# Reading a nanobody interface one swap at a time

The target is an integration host factor-like helix-two turn-helix domain-containing protein from Streptomycetaceae.

Target sequence: MALPALTAEVRAEAVKKAAAVRKERGEILAQLKDGKVSLKEVLEREGTVVGKVYVRRLLESMPGIGKVRAAQLLDELEISESRRVQGLGARQKERLLELFTPAA

Starting nanobody, numbered sequentially rather than by an antibody scheme: QVQLVESGGGMVQPGGSLRLSCAASGFGFGIYHMSWVRRAPGKGPEWVSDIFAFLGYTYYADSVKGRFTISRDNAKNTLYLQMNSLKPEDTALYYCVKSKLGSRREFDSWGQGTQVTVSS

Backbone model:
Amino acid sequence: MALPALTAEVRAEAVKKAAAVRKERGEILAQLKDGKVSLKEVLEREGTVVGKVYVRRLLESMPGIGKVRAAQLLDELEISESRRVQGLGARQKERLLELFTPAA
Amino acid sequence: QVQLVESGGGMVQPGGSLRLSCAASGFGFGIYHMSWVRRAPGKGPEWVSDIFAFLGYTYYADSVKGRFTISRDNAKNTLYLQMNSLKPEDTALYYCVKSKLGSRREFDSWGQGTQVTVSS
């Protein structure tokens, strides 16, 4: 029985899955930056690809938003820098969407 | 504390141009929608133009479309209004105005205004 080899195989598979998640996450955020997907579409995704993204990083992936404006938004919305997308309440998601929607 | 200080007003002949500036401080300028509002002698306030914080959206009153251009420089915390083809009807005190976060035209802070006078 190759217990060390089975453990190494399990670790190798976990590394591949983590890399795949990182790649998919980067692609989604790049599409957001390029305007190819909307913030609404990104916030509606289920699962950990988007759900584990820091809200700060999501904001920095909006067109024209850098570190300074992302930090100001978090402060004004009273959202912690450690907050992840999956931790946003419905009201907070609504406020974020209102900021980036053309005038109603 | 929020401060909005307008400048660039003055006297100009019809057809002339002026560029108004508004120096902003005491708040996170780059995340707020900003506006210009004007008040002509004997009249109430008239909304002139909006610029959104994000995505580059701008809006204009019909009376100024094609003649006025609103812009902002977030690195300098400054709002601008380029006014071309000025008419006597544009004579007014022009105010730089800050909206509440995420709101359009829910104004919560006003500058003191800069006078624009268009006269031959």

Every structure and outcome here comes from computational prediction, not measurement.

## CDR2 and the target's loops

Problem: Suppose someone swaps F to L at position 52, in the binder's CDR2. Would that be an upgrade for binding?

Solution: No, a predicted downgrade. F52 rests against the target's P102, while the leucine mutant has no reliable placement. A flat ring may suit this spot better than a branched chain. The starting design remains the parent, the running best on which each mutant is built.

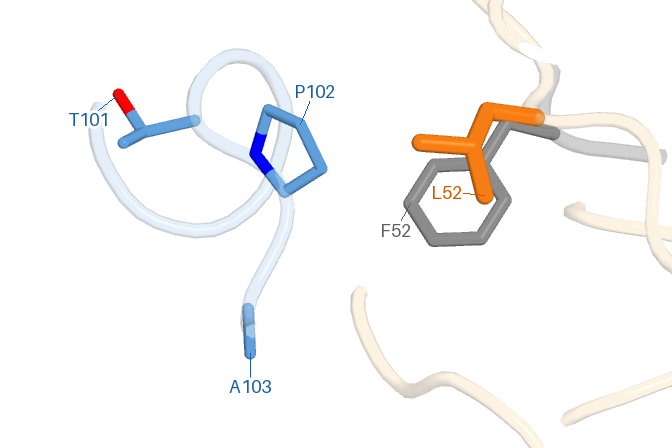
F to L at position 52, with the old side chain gray, the new one orange, and target residues T101, P102 and A103 blue. In every panel, a dashed line is a polar contact in that particular model; some don't hold up in repeat predictions, and the text doesn't count them.

Problem: Quick sanity check on L to Y at position 55: gain, loss, or wash?

Solution: A predicted gain, and this mutant becomes the parent. Tyrosine keeps leucine's packing against target P63 and F100 and adds a hydrogen bond to the P63 backbone, which probably helps. Elsewhere, binder H33 picks up target E98 and L99, and binder L101 bonds to target R95, while binder A53 releases target R69.

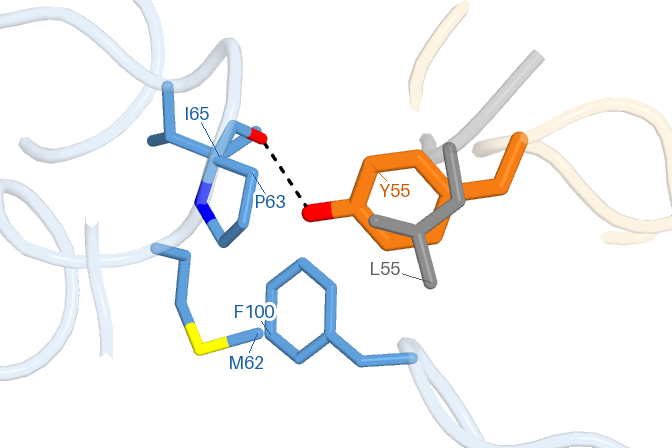
L to Y at position 55, beside target P63, I65 and F100.

Problem: Would Y to L at position 57 hurt the binder's grip on the target?

Solution: Yes, predicted binding weakens sharply. Y57 lies against target P102, and with leucine the binding arrangement becomes uncertain. Aromatic rings stack well on proline, which may be what leucine cannot replace.

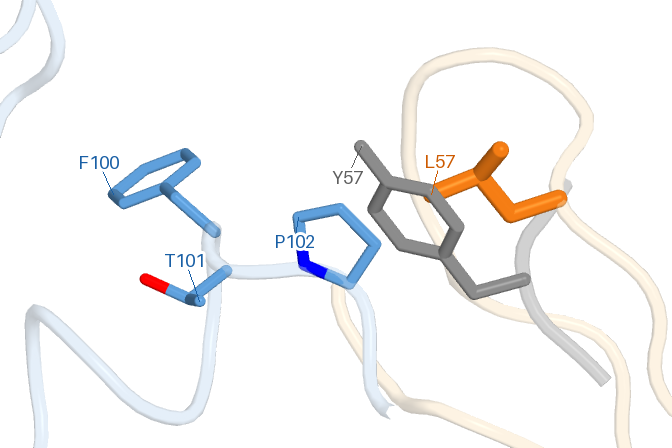
Y to L at position 57, near target F100, T101 and P102.

Problem: Suppose we swap Y to G at position 55. Is that an upgrade?

Solution: No, a computed downgrade. Glycine has no side chain to reach target P63 or F100, and the extra contacts that binder H33 and L101 gained alongside the tyrosine disappear too.

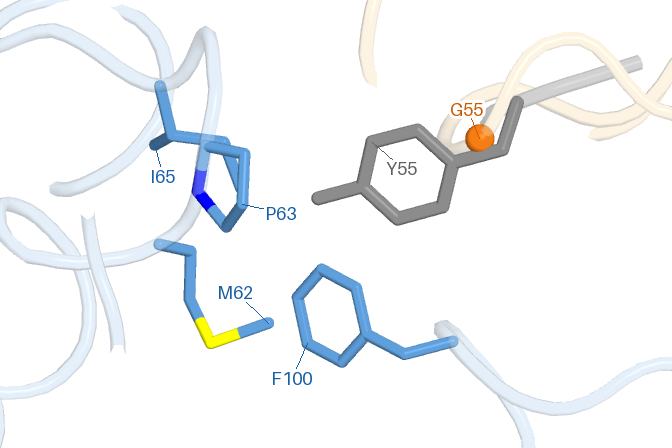
Y to G at position 55, with target M62, P63 and F100.

Problem: F to N at position 52: gain, loss, or wash?

Solution: A predicted loss. In this parent F52 only grazes target E98, L99 and T101, and asparagine makes no lasting contact. Binder H33 and Y55 also lose their hydrogen bonds, so the ring may help position its neighbors.

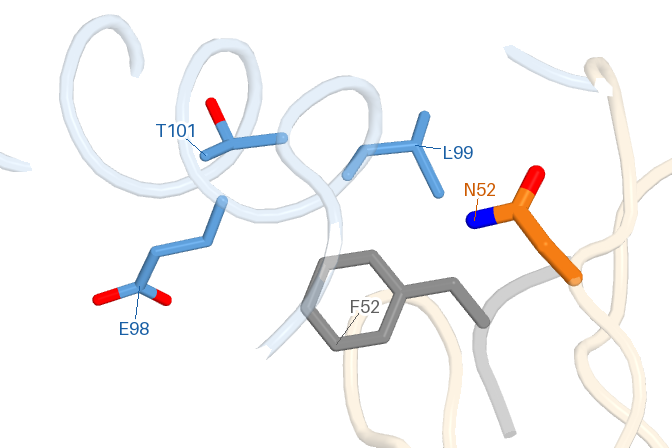
F to N at position 52, near target E98, L99 and T101.

## The target's helices and tail

Problem: Would L to Y at position 101, in CDR3, hurt the grip?

Solution: Yes, it is expected to weaken binding greatly. Binder L101 nestles among target E76, L77 and L99, with its backbone bonded to target R95. The mutant finds no convincing fit, perhaps because this space between helices is too tight for tyrosine.

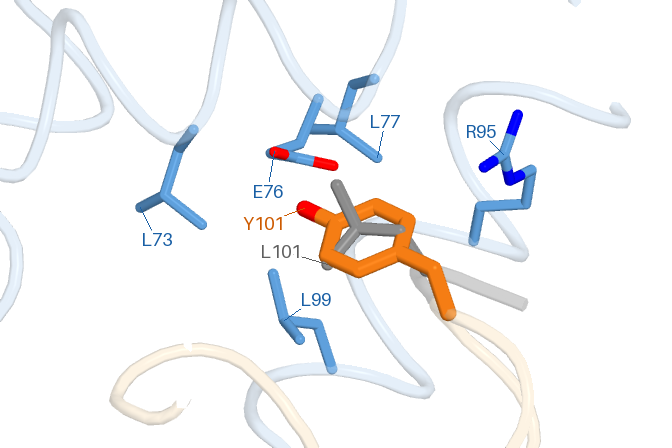
L to Y at position 101, among target E76, L77, R95 and L99.

Problem: Suppose someone swaps Y to A at position 32, in CDR1. Would binding improve?

Solution: No, the prediction is a downgrade. Y32 hydrogen bonds to target E76, whereas alanine is short and has no hydroxyl to offer the carboxylate. Binder H33 also loses its bond to the backbone of target E98.

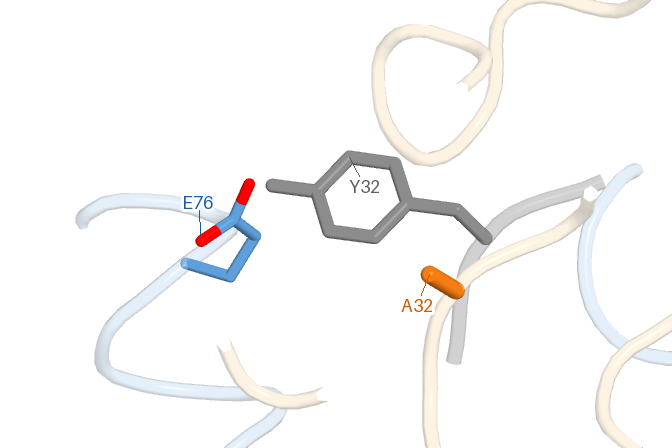
Y to A at position 32, opposite target E76.

Problem: Quick check on F to I at position 52, in CDR2: gain, loss, or wash?

Solution: A large predicted loss. Phenylalanine's light contact with target E98, L99 and T101 gives way to a complex that cannot be modelled with confidence. Being hydrophobic is apparently not enough here.

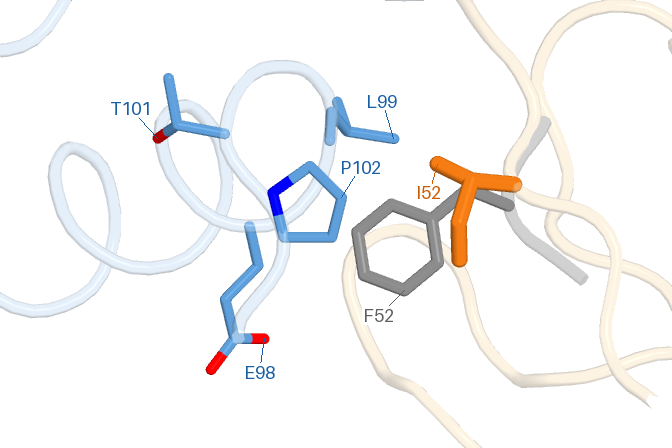
F to I at position 52, near target E98, L99, T101 and P102.

Problem: Would Y to I at position 59, also in CDR2, loosen the binder's hold?

Solution: Yes, modelled binding weakens. Y59 hydrogen bonds to the backbone of A103 in the target's tail. Isoleucine's side chain cannot make that bond and finds no steady substitute.

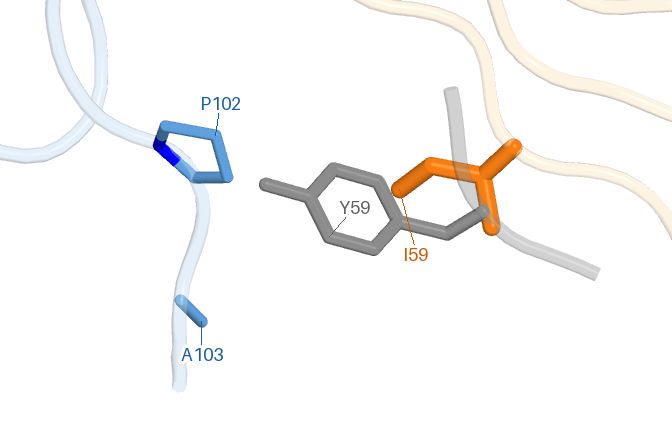
Y to I at position 59, beside target P102 and A103.

## CDR1 and the helix it faces

Problem: Suppose we swap I to S at position 31. Would that be an upgrade?

Solution: No, a steep predicted downgrade. I31 lies across target R69, Q72, L73 and E76, and the serine mutant has no dependable placement. Even polar helix residues have greasy carbon stems, which serine is probably too small and polar to cover.

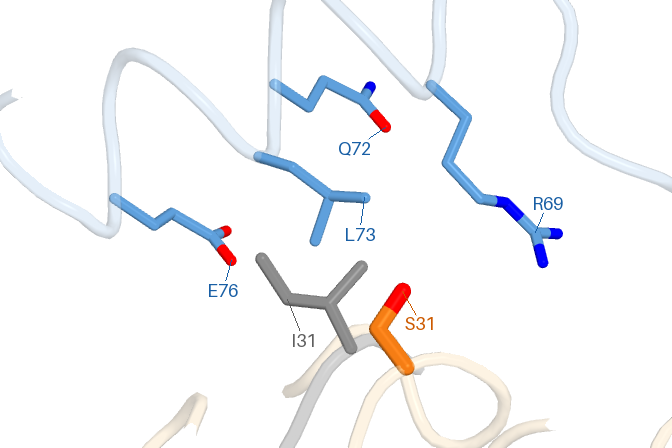
I to S at position 31, against target R69, Q72, L73 and E76.

Problem: G to I at position 28: gain, loss, or wash?

Solution: A large predicted gain, making this the new parent. Glycine hardly reaches target Q72, while isoleucine packs against both Q72 and E76, plausibly covering more of the helix. Binder I31 gives up its own contact with Q72, and binder F52 settles onto target P102.

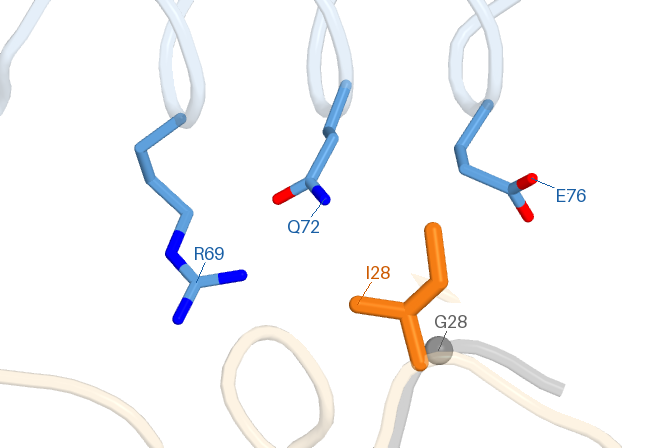
G to I at position 28, alongside target R69, Q72 and E76.

## Across CDR2 and CDR3

Problem: With binder I28 in place, would Y to G at position 55 hurt the grip?

Solution: Yes, predicted binding falls a long way. The hydrogen bond to target P63 and the packing against P63 and F100 vanish. The added CDR1 contact does not seem to compensate.

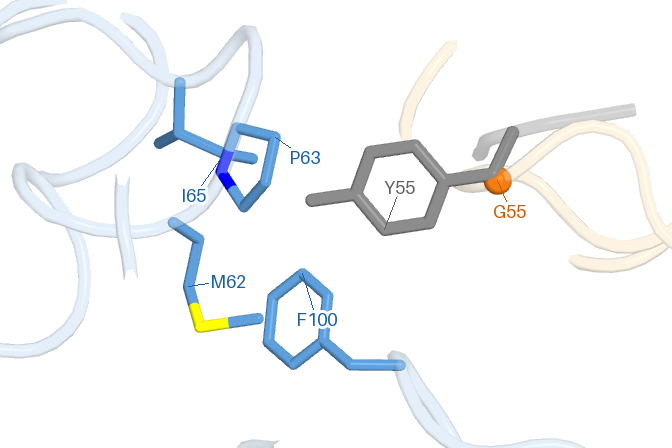
Y to G at position 55, near target P63, I65 and F100.

Problem: Suppose someone swaps S to Q at position 99, in CDR3. Is that an upgrade for binding?

Solution: Yes, a predicted upgrade, and it is carried forward. Neither residue touches the target consistently, so the effect is probably indirect. Binder S103 gains a hydrogen bond to target R91, and binder Y59 now packs against target A103. Meanwhile, binder F52 and F54 ease off target P102 and L99, respectively.

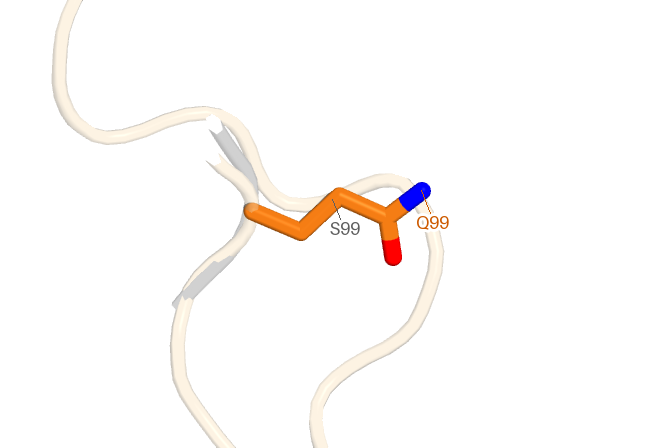
S to Q at position 99, with no target residue close enough to draw.

Problem: Quick sanity check on G to D at position 102, in CDR3: gain, loss, or wash?

Solution: A large computed loss. Glycine skims target R91, E94, R95, E98 and L99, while aspartate packs against R95 and forms a salt bridge with it. But binder H33 and Y59 lose their hydrogen bonds, and other CDR1 contacts shift. The attractive charge pair may come at the expense of the wider fit.

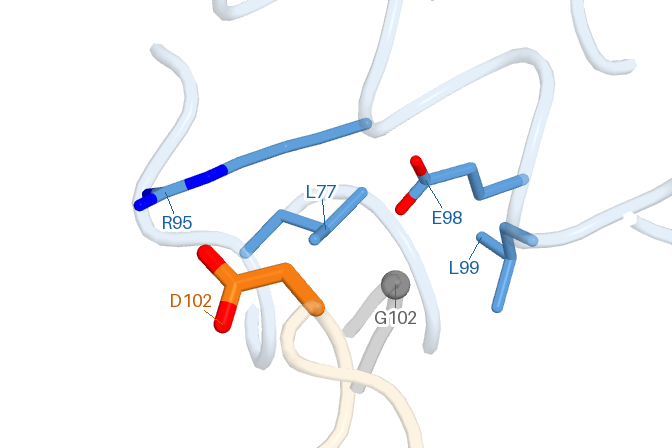
G to D at position 102, among target L77, R95, E98 and L99.

Problem: Would F to Y at position 54, in CDR2, hurt the binder's grip?

Solution: Yes, binding is predicted to weaken. F54 sits against target I65, L73 and F100, and tyrosine keeps I65 and F100 but loses L73. Its hydroxyl is probably unwelcome in such a hydrophobic patch.

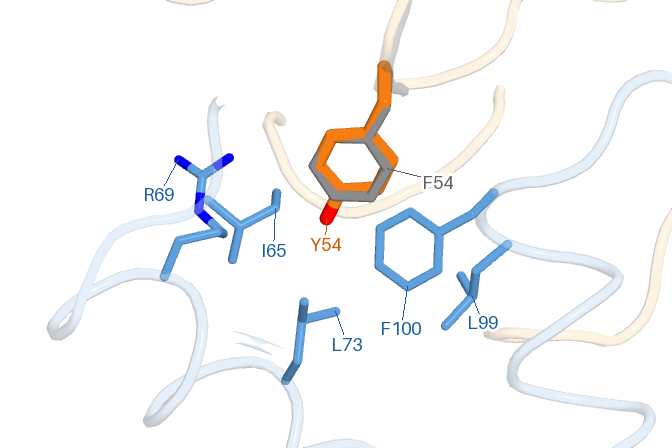
F to Y at position 54, beside target I65, L73 and F100.

Problem: Suppose we swap Y to Q at position 57. Would that be an upgrade?

Solution: No, a modelled downgrade. Both residues lie against target P102, so the contacts alone do not explain it. Together with the leucine mutant, it suggests a preference for a ring here.

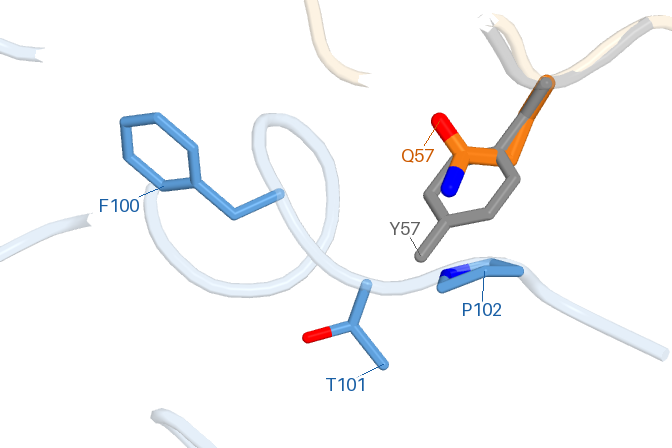
Y to Q at position 57, near target F100, T101 and P102.

Problem: G to Y at position 102: gain, loss, or wash?

Solution: A heavy predicted loss. Tyrosine presses against target L77 and R95 where glycine only brushes the surface, but binder H33 and Y55 lose their hydrogen bonds. Since aspartate also fares badly, there may be little room for a side chain.

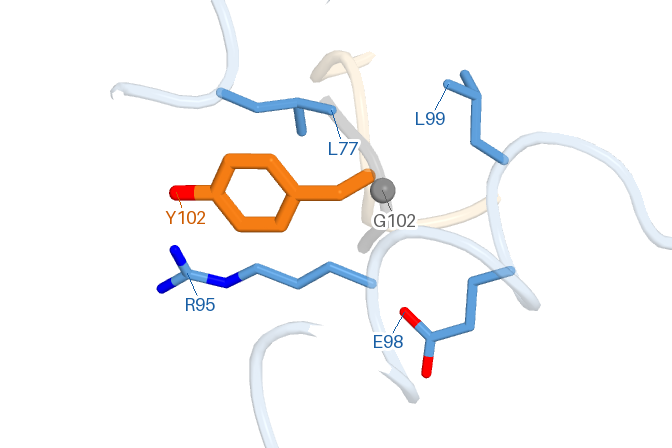
G to Y at position 102, among target L77, R95, E98 and L99.

Problem: Would F to Y at position 52 weaken the binder's hold?

Solution: No, predicted binding stays about level, and the parent keeps F52. Both rings lightly touch target E98, L99 and T101 through A103. Unlike leucine, asparagine and isoleucine, tyrosine preserves the aromatic shape, which seems to be what matters.

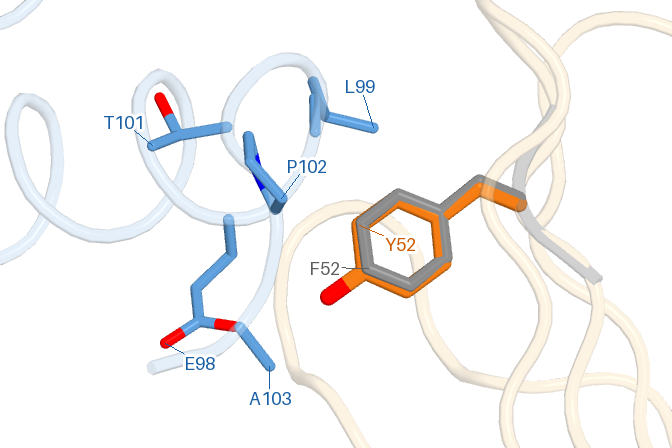
F to Y at position 52, near target E98, L99, T101, P102 and A103.

Problem: Suppose someone swaps Y to G at position 55 now that the parent carries Q99. An upgrade?

Solution: No, a major predicted downgrade. Glycine again abandons target P63 and F100, and binder I31 also slips off target R69. The tyrosine appears to matter in every parent tested.

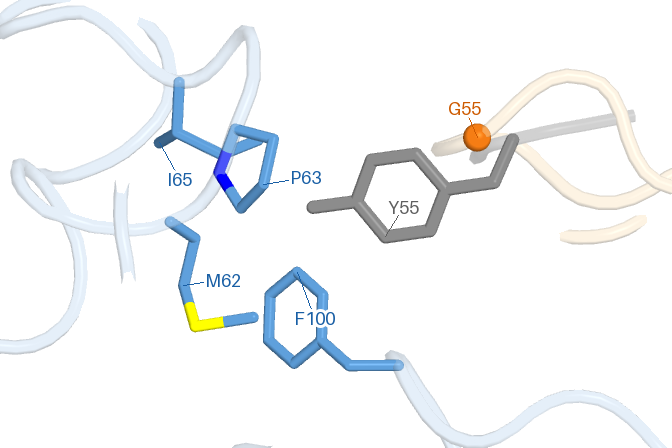
Y to G at position 55, with target M62, P63, I65 and F100.

## The whole interface

The best design combines L to Y at position 55, G to I at position 28 and S to Q at position 99. It is predicted to bind far better than the start, and its interface is modelled with confidence.

Final sequence: QVQLVESGGGMVQPGGSLRLSCAASGFIFGIYHMSWVRRAPGKGPEWVSDIFAFYGYTYYADSVKGRFTISRDNAKNTLYLQMNSLKPEDTALYYCVKQKLGSRREFDSWGQGTQVTVSS

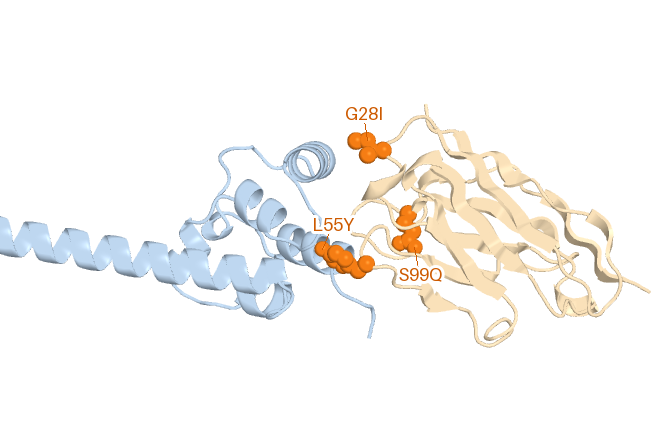
The final complex, with the target pale blue, the binder pale orange and the side chains that differ from the start as orange spheres.

So what does this target want? Along its helix from R69 to E76, the predictions favor hydrophobic side chains, the binder's I28 and I31, with Y32 supplying a hydrogen bond. The target's greasy patches suit binder F54 and L101, and tyrosine is a poorer choice at either position.

Against the target's loops, the predictions favor aromatics in CDR2: phenylalanine or tyrosine at 52, Y57 against proline, and Y55 and Y59 for hydrogen bonds to the target's backbone. In CDR3 they favor glutamine at 99, apparently as indirect support, and glycine at 102.

They argue against shrinking binder positions 31, 32 or 55, removing the CDR2 rings, or crowding position 102, where even a new salt bridge comes with a much poorer predicted result.